Q: What is the target?

A: It is a chalcone isomerase domain-containing protein from Alteromonadaceae, possibly just one domain of it. The binder is a 70-residue minibinder. All structures and binding effects here are computed predictions, with no experimental measurements behind them.

Q: The target sequence is: MANPVAELKKVGAAKLEIFFFDIYFSTLFSADGNYQENTFPIALKIKYLRDIKSKDLLERTQQEWQKLGYSDEDTQPWLEKLATMWPNINKHDELTLLVQSDGTSEFYLNDEAIGEIQDTKFGRHFLAIWLDKNCSYPKLRKQLIGGE

The starting binder is: DYFFKNFSSLEIDIQWLLVILINDSDLSKKEAEEIYKEVIKEIKKSKGANKELIKKVKKIIKRYLKKRFQ

The two are predicted to dock like this:
């Protein structure tokens, strides 16, 4: 059993609601409990409140990357790696990304490591979905980085 | 407060939500298609992606969920 955030401190937390449906609860962790851009280690833990198929997680990830202006050429290799490791999500499952101090990434489903991504550009681009100033949910971003 | 930046973001969110609700058996596929058609009609009538449009979309969704729990 592994705890990917055992040595990290909570930065902030937020719940994603779409209209009046709770989708997931998210928590951001860092080494010292503060958020700084491109500073590792950093972890994002997402507790899902719904069943979600891996195919739909991948499609949503692709859509969010496209909205941030990332090219499909850059993101397609990442989507292919995610497809090999992301299972279908059951309600109350926790999916955690840990971006390690060397910039590499590891995913955990609950307390089990389910895959690694060695490309050190991946972690920043994946976290941008929640943390970029142009992300889809500015209020959620504010809460995650330690704001109100 | 739920907020979206433009119509494209609203469409993506409603598509995501509808897929989730089908998987949870809260909506049939037919009901989800009907919700989506109604939402698109409201988007075409709206002058912007604003709070009034959000209220209308919420009403549409609630109406179909009420039918589910009769």
């Amino acid at each position: 059993m592994a705890n990917p955030v055992a040595e990290l401190k909570k930065v902030g937390a937020a719940k994603l609601e779409i209209f009046f449906f709770d989708i997931y609860f998210s928590t951001l962790f860092s080494a010292d409990g503060n958020y700084q851009e491109n500073t590792f280690p950093i972890a994002l833990k997402i507790k899902y409140l719904r069943d979600i198929k891996s195919k739909d997680l991948l499609e949503r990830t692709q859509q969010e990357w496209q909205k941030l202006g990332y090219s499909d050429e850059d993101t397609q290799p990442w989507l292919e790696k995610l497809a090999t490791m992301w299972p279908n999500i059951n309600k109350h499952d926790e999916l955690t990304l840990l971006v390690q101090s060397d910039g590499t990434s590891e995913f955990y489903l609950n307390d089990e490591a389910i895959g690694e991504i060695q490309d050190t550009k991946f972690g920043r681009h994946f976290l941008a979905i929640w943390l970029d100033k142009n992300c889809s949910y500015p209020k959620l971003r504010k809460q995650l980085i330690g704001g109100e | 407060d739920y907020f979206f930046k433009n119509f494209s973001s609203l469409e993506i969110d409603i598509q995501w939500l509808l897929v989730i609700l089908i998987n949870d058996s809260d909506l049939s596929k037919k009901e989800a298609e009907e919700i989506y058609k109604e939402v698109i009609k409201e988007i075409k009538k709206s002058k912007g992606a604003n709070k009034e449009l959000i209220k209308k979309v919420k009403k549409i969704i609630k109406r179909y969920l009420k039918k589910r729990f009769q």

What is the site like?

A: The target offers a hydrophobic patch around Ile18, Phe19, Phe20, Phe21, Ile23 and Ile52, bordered by charged and polar residues including Arg50, Asp56, Arg60, Gln63 and Lys67. The binder meets it mainly with its first and third helices. Each trial is compared with the reference, the best design so far, which is initially the starting binder.

Q: The first trial makes Leu10Ile and Ile14Met in the binder's first helix, where both residues rest on target Phe19. Would this variant outcompete the reference?

A: Plausibly not; the predictions look evenly matched. Met14 keeps the contact, while Ile10 only grazes the ring. This edge of the patch seems to tolerate different hydrophobic shapes. The reference stays.

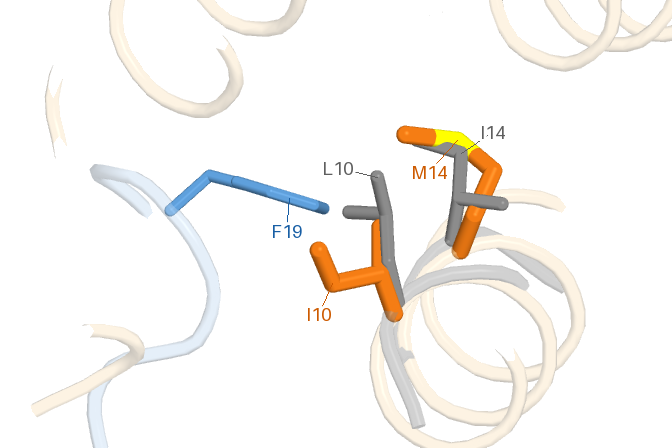
Leu10Ile and Ile14Met beside target Phe19, with old side chains gray, new ones orange and target residues blue. Only one of the repeated predictions is pictured each time, with dashes for its possible hydrogen bonds; a bond that most other predictions lack is treated as absent in the text.

Q: Val57, in the binder's third helix, also lies against target Phe19. Is Val57Leu an improvement?

A: No, it is a predicted step backward. Leu57 has no lasting contact with the target, and the pose shifts, separating binder Leu10 from Phe19 and binder Ser9 from target Lys67. The longer side chain may not fit where valine does.

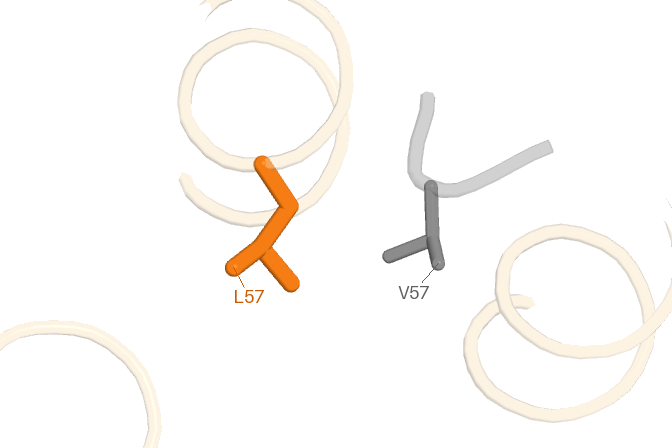
Val57Leu, with the old binder laid onto the new pose and no target residue close enough to draw.

Q: Binder Asn23, late in the first helix, touches target Lys53. Does Asn23Gln make a better or a worse binder?

A: A worse one, by prediction. Gln23 still touches Lys53 and adds a hydrogen bond to target Asp56, so the contacts do not explain the loss.

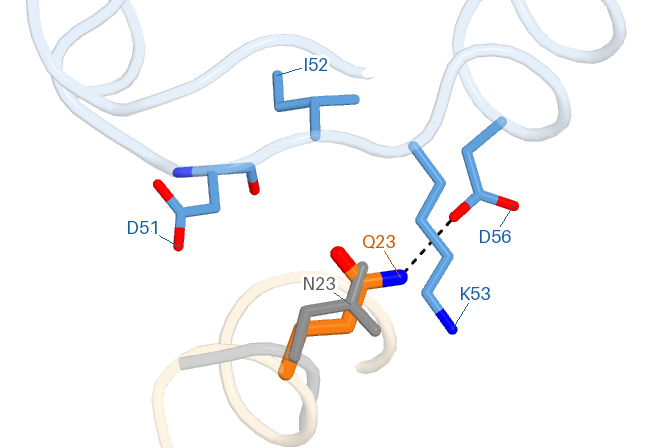
Asn23Gln near target Asp51, Ile52, Lys53 and Asp56.

Q: Binder Lys58, in the third helix, lies across target Phe19 and Phe20. After Lys58Gly, how well is the design expected to bind?

A: Probably about as well as before. Gly58 hardly reaches Phe19, and binder Ile61 and Lys62 lose Phe20. However, binder Ile54 picks up Phe20 and Leu17 picks up Phe19, which may compensate. The reference is unchanged.

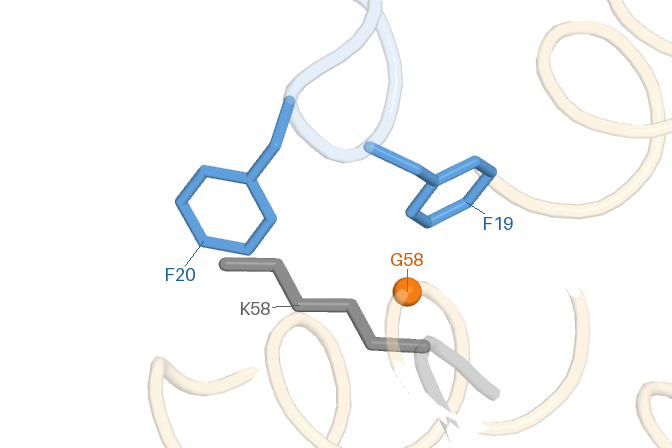
Lys58Gly beside target Phe19 and Phe20.

Q: Phe4, in the binder's opening loop, has no persistent contact with the target. Would Phe4Tyr make the binder better?

A: Probably, yes; it is predicted to be better and becomes the reference. Tyr4 brushes target Ile18 and Phe19. Its hydroxyl may help the loop settle at the edge of the patch, though such light contact is a thin explanation.

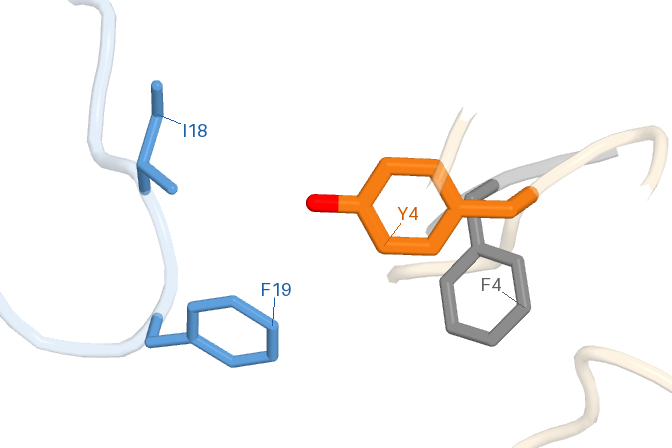
Phe4Tyr near target Ile18 and Phe19.

Q: In the binder's first helix, Ser9 just reaches target Lys67, and Trp16 sits against target Ile18, Ile23, Ile52 and Arg60. Do Ser9Asp and Trp16Phe together sacrifice predicted binding strength?

A: No, computed strength improves, and both are carried forward. Asp9 forms a salt bridge with Lys67, while Phe16 lies against target Ile52, Asp56 and Arg60. Either the charge pairing or the more compact ring could be responsible.

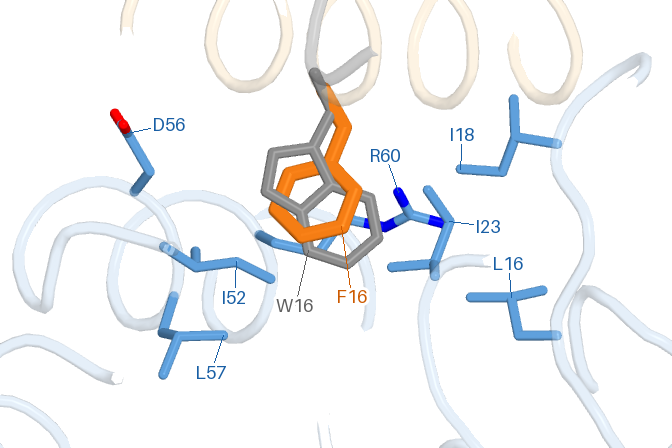
Trp16Phe among target residues including Ile18, Ile23, Ile52, Asp56 and Arg60.

Q: Binder Leu10 now skims target Phe19, and binder Leu21 rests on target Phe21. Would a variant with Leu10Pro and Leu21Asn outcompete the reference?

A: No, it is predicted to lose by a wide margin. Pro10 still skims Phe19, and Asn21 touches Phe21 and hydrogen-bonds to target Arg50. But the bridge from binder Asp9 to target Lys67 disappears, as does binder Lys5's hydrogen bond to the backbone of target Cys135. Proline may distort the helix, and asparagine is a poor partner for an aromatic ring; their effects cannot be separated.

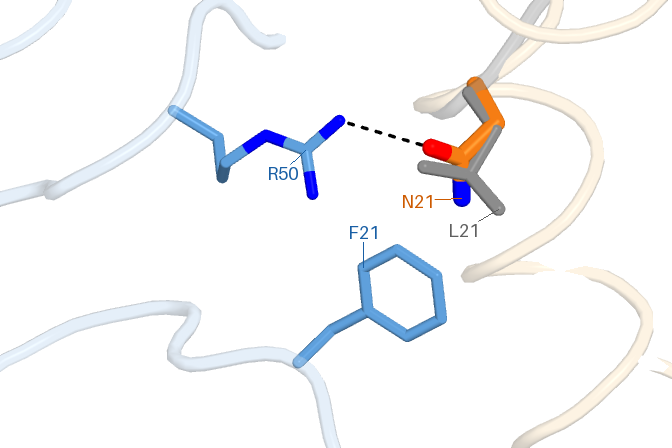
Leu21Asn beside target Phe21 and Arg50.

Q: Binder Tyr4 leans on target Phe19, and Ile12, in the first helix, touches target Arg60, Gln63 and Lys67. Is Tyr4Phe with Ile12Glu an improvement?

A: No, the prediction is a step backward. Glu12 gains a salt bridge to Lys67 and a backbone hydrogen bond with Arg60, while Phe4 only grazes Phe19. Undoing the earlier tyrosine gain may account for the loss, so the glutamate cannot be judged separately.

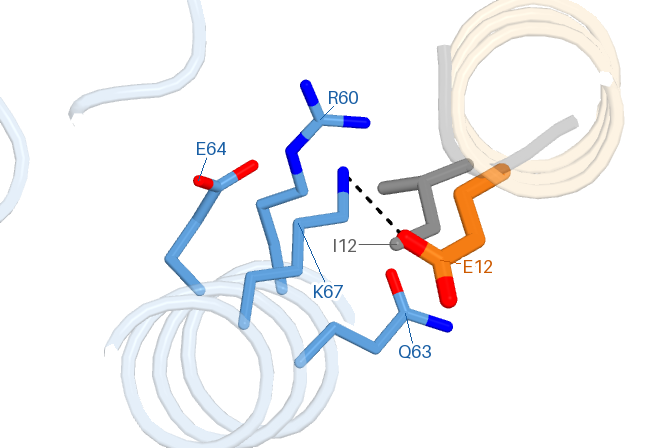
Ile12Glu near target Arg60, Gln63, Glu64 and Lys67.

Q: Does Ile12Val alone, shortening the side chain that touches target Arg60, Gln63 and Lys67, make a better or a worse binder?

A: Neither; it stays comparable in the predictions. Val12 keeps Arg60 and Gln63 but loses Lys67, suggesting that this nonpolar contact with the lysine adds little. Ile12 stays in the reference.

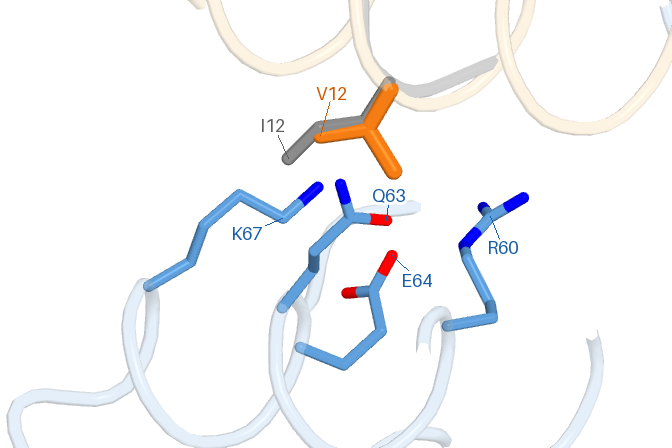
Ile12Val near target Arg60, Gln63, Glu64 and Lys67.

Q: Binder Asp9 pairs with target Lys67, and binder Phe16 touches target Ile52, Asp56 and Arg60. After Asp9Glu and Phe16Arg, how well is the design expected to bind?

A: Probably far less well. Glu9 keeps the salt bridge, but Arg16, lying against target Ile18 and Arg60, brings positive charge close to positive charge. Binder Ile12 also loses its contacts. Repulsion and the missing ring are the likely causes, although the arginine is not tested alone.

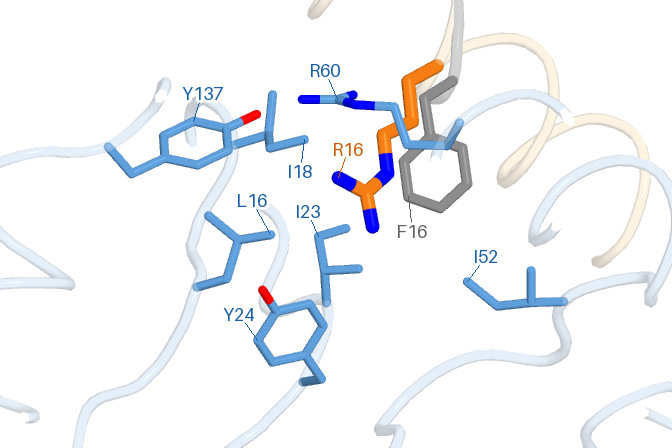
Phe16Arg among target residues including Ile18, Ile23, Ile52, Arg60 and Tyr137.

Q: Binder Ile12 meets target Arg60, Gln63 and Lys67, and binder Ile14 meets target Phe19. Would Ile12Gln with Ile14Leu make the binder better?

A: Probably, yes; the pair is predicted to improve it and joins the reference. Gln12 lies along Gln63 and hydrogen-bonds to Lys67, Leu14 keeps Phe19, and binder Phe16 gains target Ile18. An amide plausibly suits this polar border, and leucine generally favors a helix more than isoleucine does. Either could contribute.

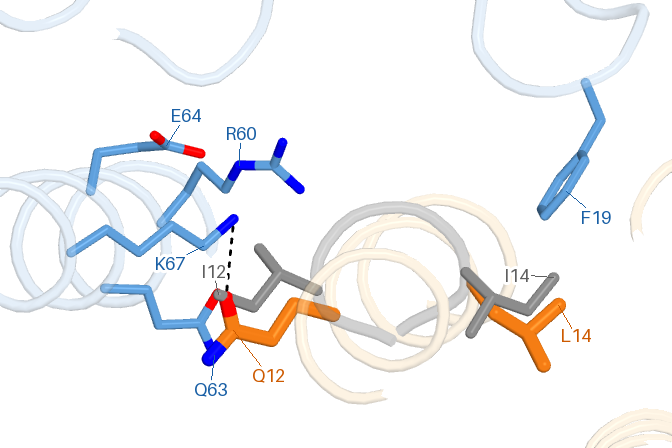
Ile12Gln and Ile14Leu with target Phe19, Arg60, Gln63, Glu64 and Lys67.

Q: Asp13, in the binder's first helix, touches target Ile18, forms a salt bridge with Arg60 and hydrogen-bonds to Tyr137. Does Asp13Glu sacrifice predicted binding strength?

A: Yes, computed strength falls. Glu13 keeps those interactions, but its longer side chain carries the negative charge close to target Glu64. Aspartate seems to reach the same partners without that repulsion.

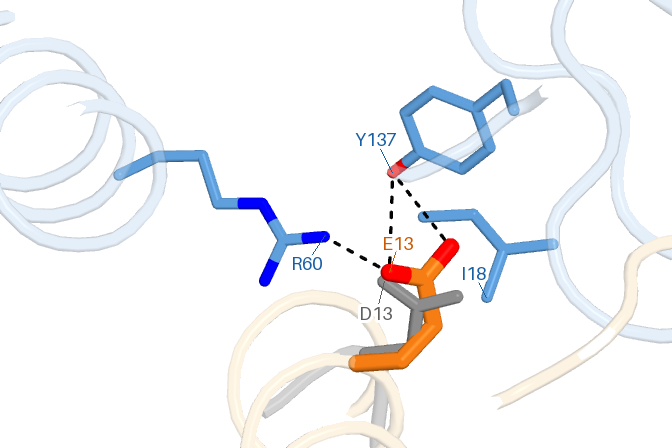
Asp13Glu with target Ile18, Arg60 and Tyr137.

Q: Val19, in the binder's first helix, rests against target Asp56. Would Val19Lys outcompete the reference?

A: Plausibly not; they are predicted to be evenly matched. Lys19 keeps that contact and adds a salt bridge to target Glu59. Exposed ion pairs often gain little because water already solvates both charges, which may apply here. The reference keeps valine.

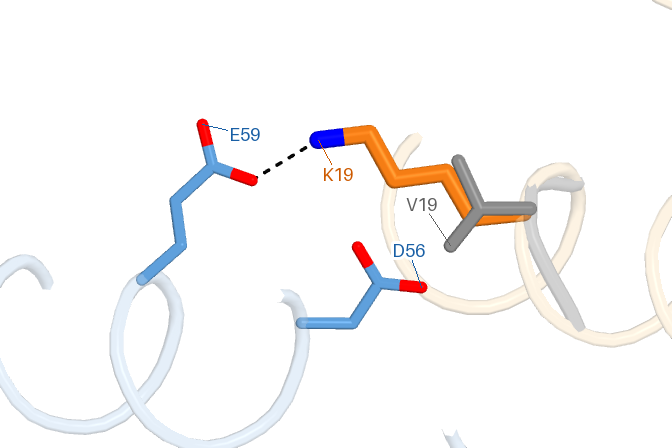
Val19Lys beside target Asp56 and Glu59.

Q: Binder Asp24 pairs with target Arg50 but sits near the like charge of target Asp51. Binder Ile61, in the third helix, touches target Phe19, Phe20 and Phe21. Is Asp24Asn with Ile61Leu an improvement?

A: No, it is predicted to be on par, and neither is kept. Asn24 trades the salt bridge for a hydrogen bond to Asp51's backbone, and Leu61 loses Phe21. Relief from repulsion may offset those losses.

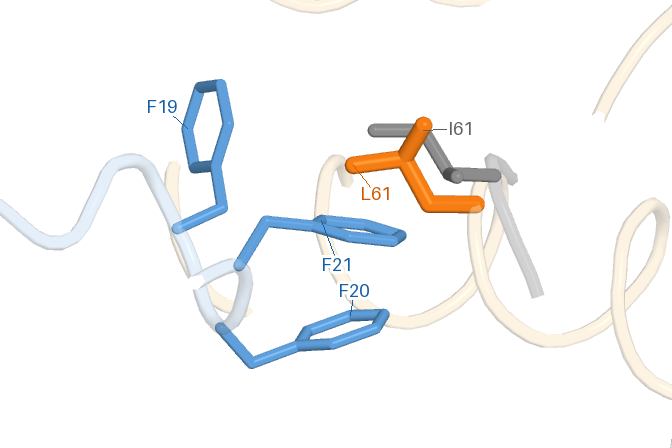
Ile61Leu against target Phe19, Phe20 and Phe21.

Q: Binder Phe3, in the opening loop, has no settled target contact, while binder Val19 touches target Asp56. Do Phe3Ile and Val19Lys make a better or a worse binder?

A: Neither; the prediction stays comparable, so the reference stands. Ile3 also stays clear of the target, and Lys19 again bridges to target Glu59. Position 3 appears to matter little.

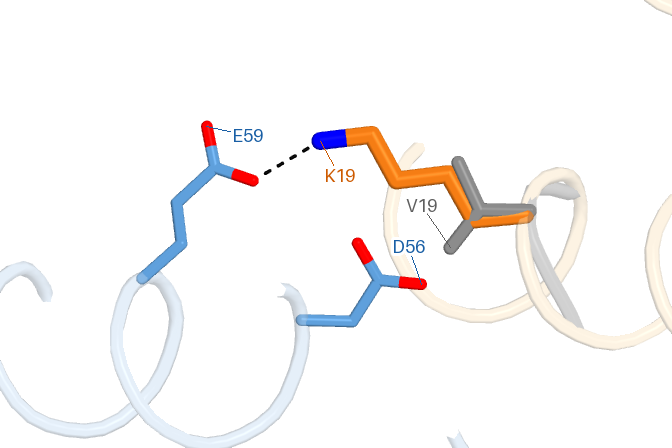
Val19Lys, from the variant with Phe3Ile, beside target Asp56 and Glu59.

Q: Binder Asp26, in the loop after the first helix, pairs with target Arg50. After Asp26Glu plus Val19Lys, which again replaces the valine against target Asp56, how well is the design expected to bind?

A: Probably about as well as before, and neither is retained. Glu26 preserves its salt bridge, and Lys19 pairs with target Glu59. The loop may have enough freedom to accommodate either acid.

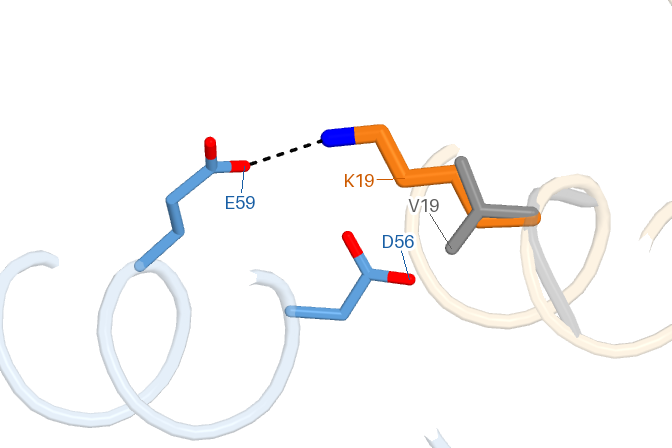
Val19Lys, from the variant with Asp26Glu, beside target Asp56 and Glu59.

Q: Binder Gln12 touches target Gln63 and hydrogen-bonds to Lys67, while binder Leu14 rests on target Phe19. Would Gln12Asn with Leu14Ile make the binder better?

A: Probably not; the prediction looks worse. Asn12 touches Gln63 and Lys67 and gains a backbone hydrogen bond with target Arg60, but loses the bond to Lys67. Ile14 keeps Phe19, and binder Phe16 loses target Asp56. The shorter amide, the return to isoleucine, or both may be responsible.

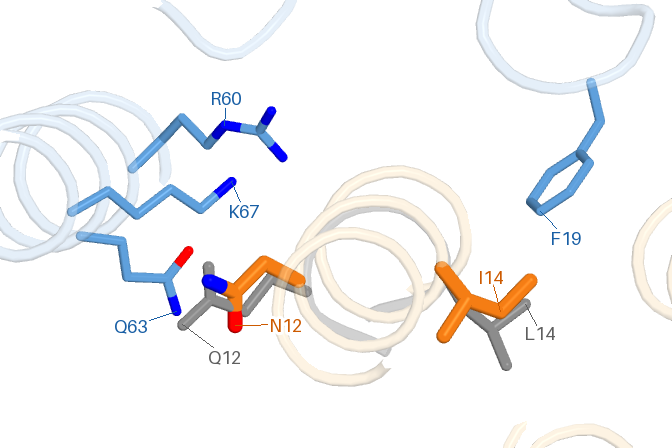
Gln12Asn and Leu14Ile with target Phe19, Arg60, Gln63 and Lys67.

Q: Does Asn23Val, replacing the binder residue against target Lys53, sacrifice predicted binding strength?

A: No, computed strength is preserved, though the reference stays. Val23 touches target Asp51 as well as Lys53. Since glutamine fares worse here, compactness may matter more than polarity.

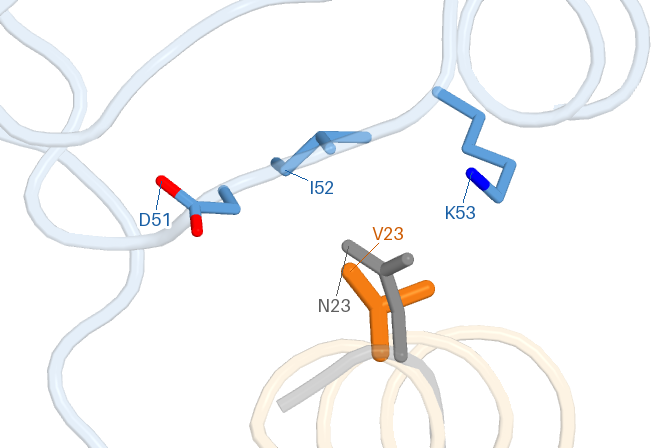
Asn23Val near target Asp51, Ile52 and Lys53.

Q: Which design is best overall?

A: The one carrying Phe4Tyr, Ser9Asp, Ile12Gln, Ile14Leu and Trp16Phe. It is predicted to be far better than the start, with a confidently modelled interface.

Its sequence is: DYFYKNFSDLEQDLQFLLVILINDSDLSKKEAEEIYKEVIKEIKKSKGANKELIKKVKKIIKRYLKKRFQ

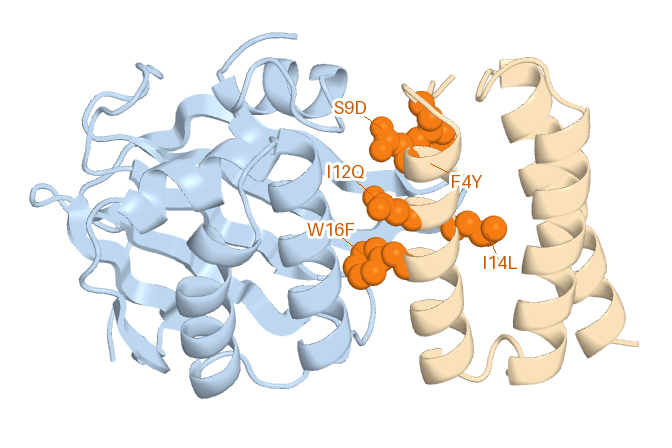
The final complex, with the target pale blue, the binder pale orange and side chains that differ from the start as orange spheres.

Q: What does this target want from a binder?

A: The predictions favor hydrophobic cover for its exposed patch. Binder Leu10, Leu14, Ile54, Val57 and Ile61 surround target Phe19, while binder Leu17, Ile20 and Leu21 cover the rest, though Leu17, Ile20 and Ile54 are never varied. They favor a ring at binder position 16, a compact valine at 57 and tyrosine at 4, despite its light contact.

Around the border, they favor a short acid at binder position 13 for target Arg60 and Tyr137. The best design also offers Asp9 and Gln12 to target Lys67, each introduced alongside another substitution, and keeps Asp24 and Asp26 facing target Arg50.

They disfavor longer side chains at binder positions 13, 23 and 57. Paired substitutions also warn against positive charge at 16, proline in the first helix and a polar residue at 21. An extra salt bridge or hydrogen bond at the rim does not by itself ensure better predicted binding.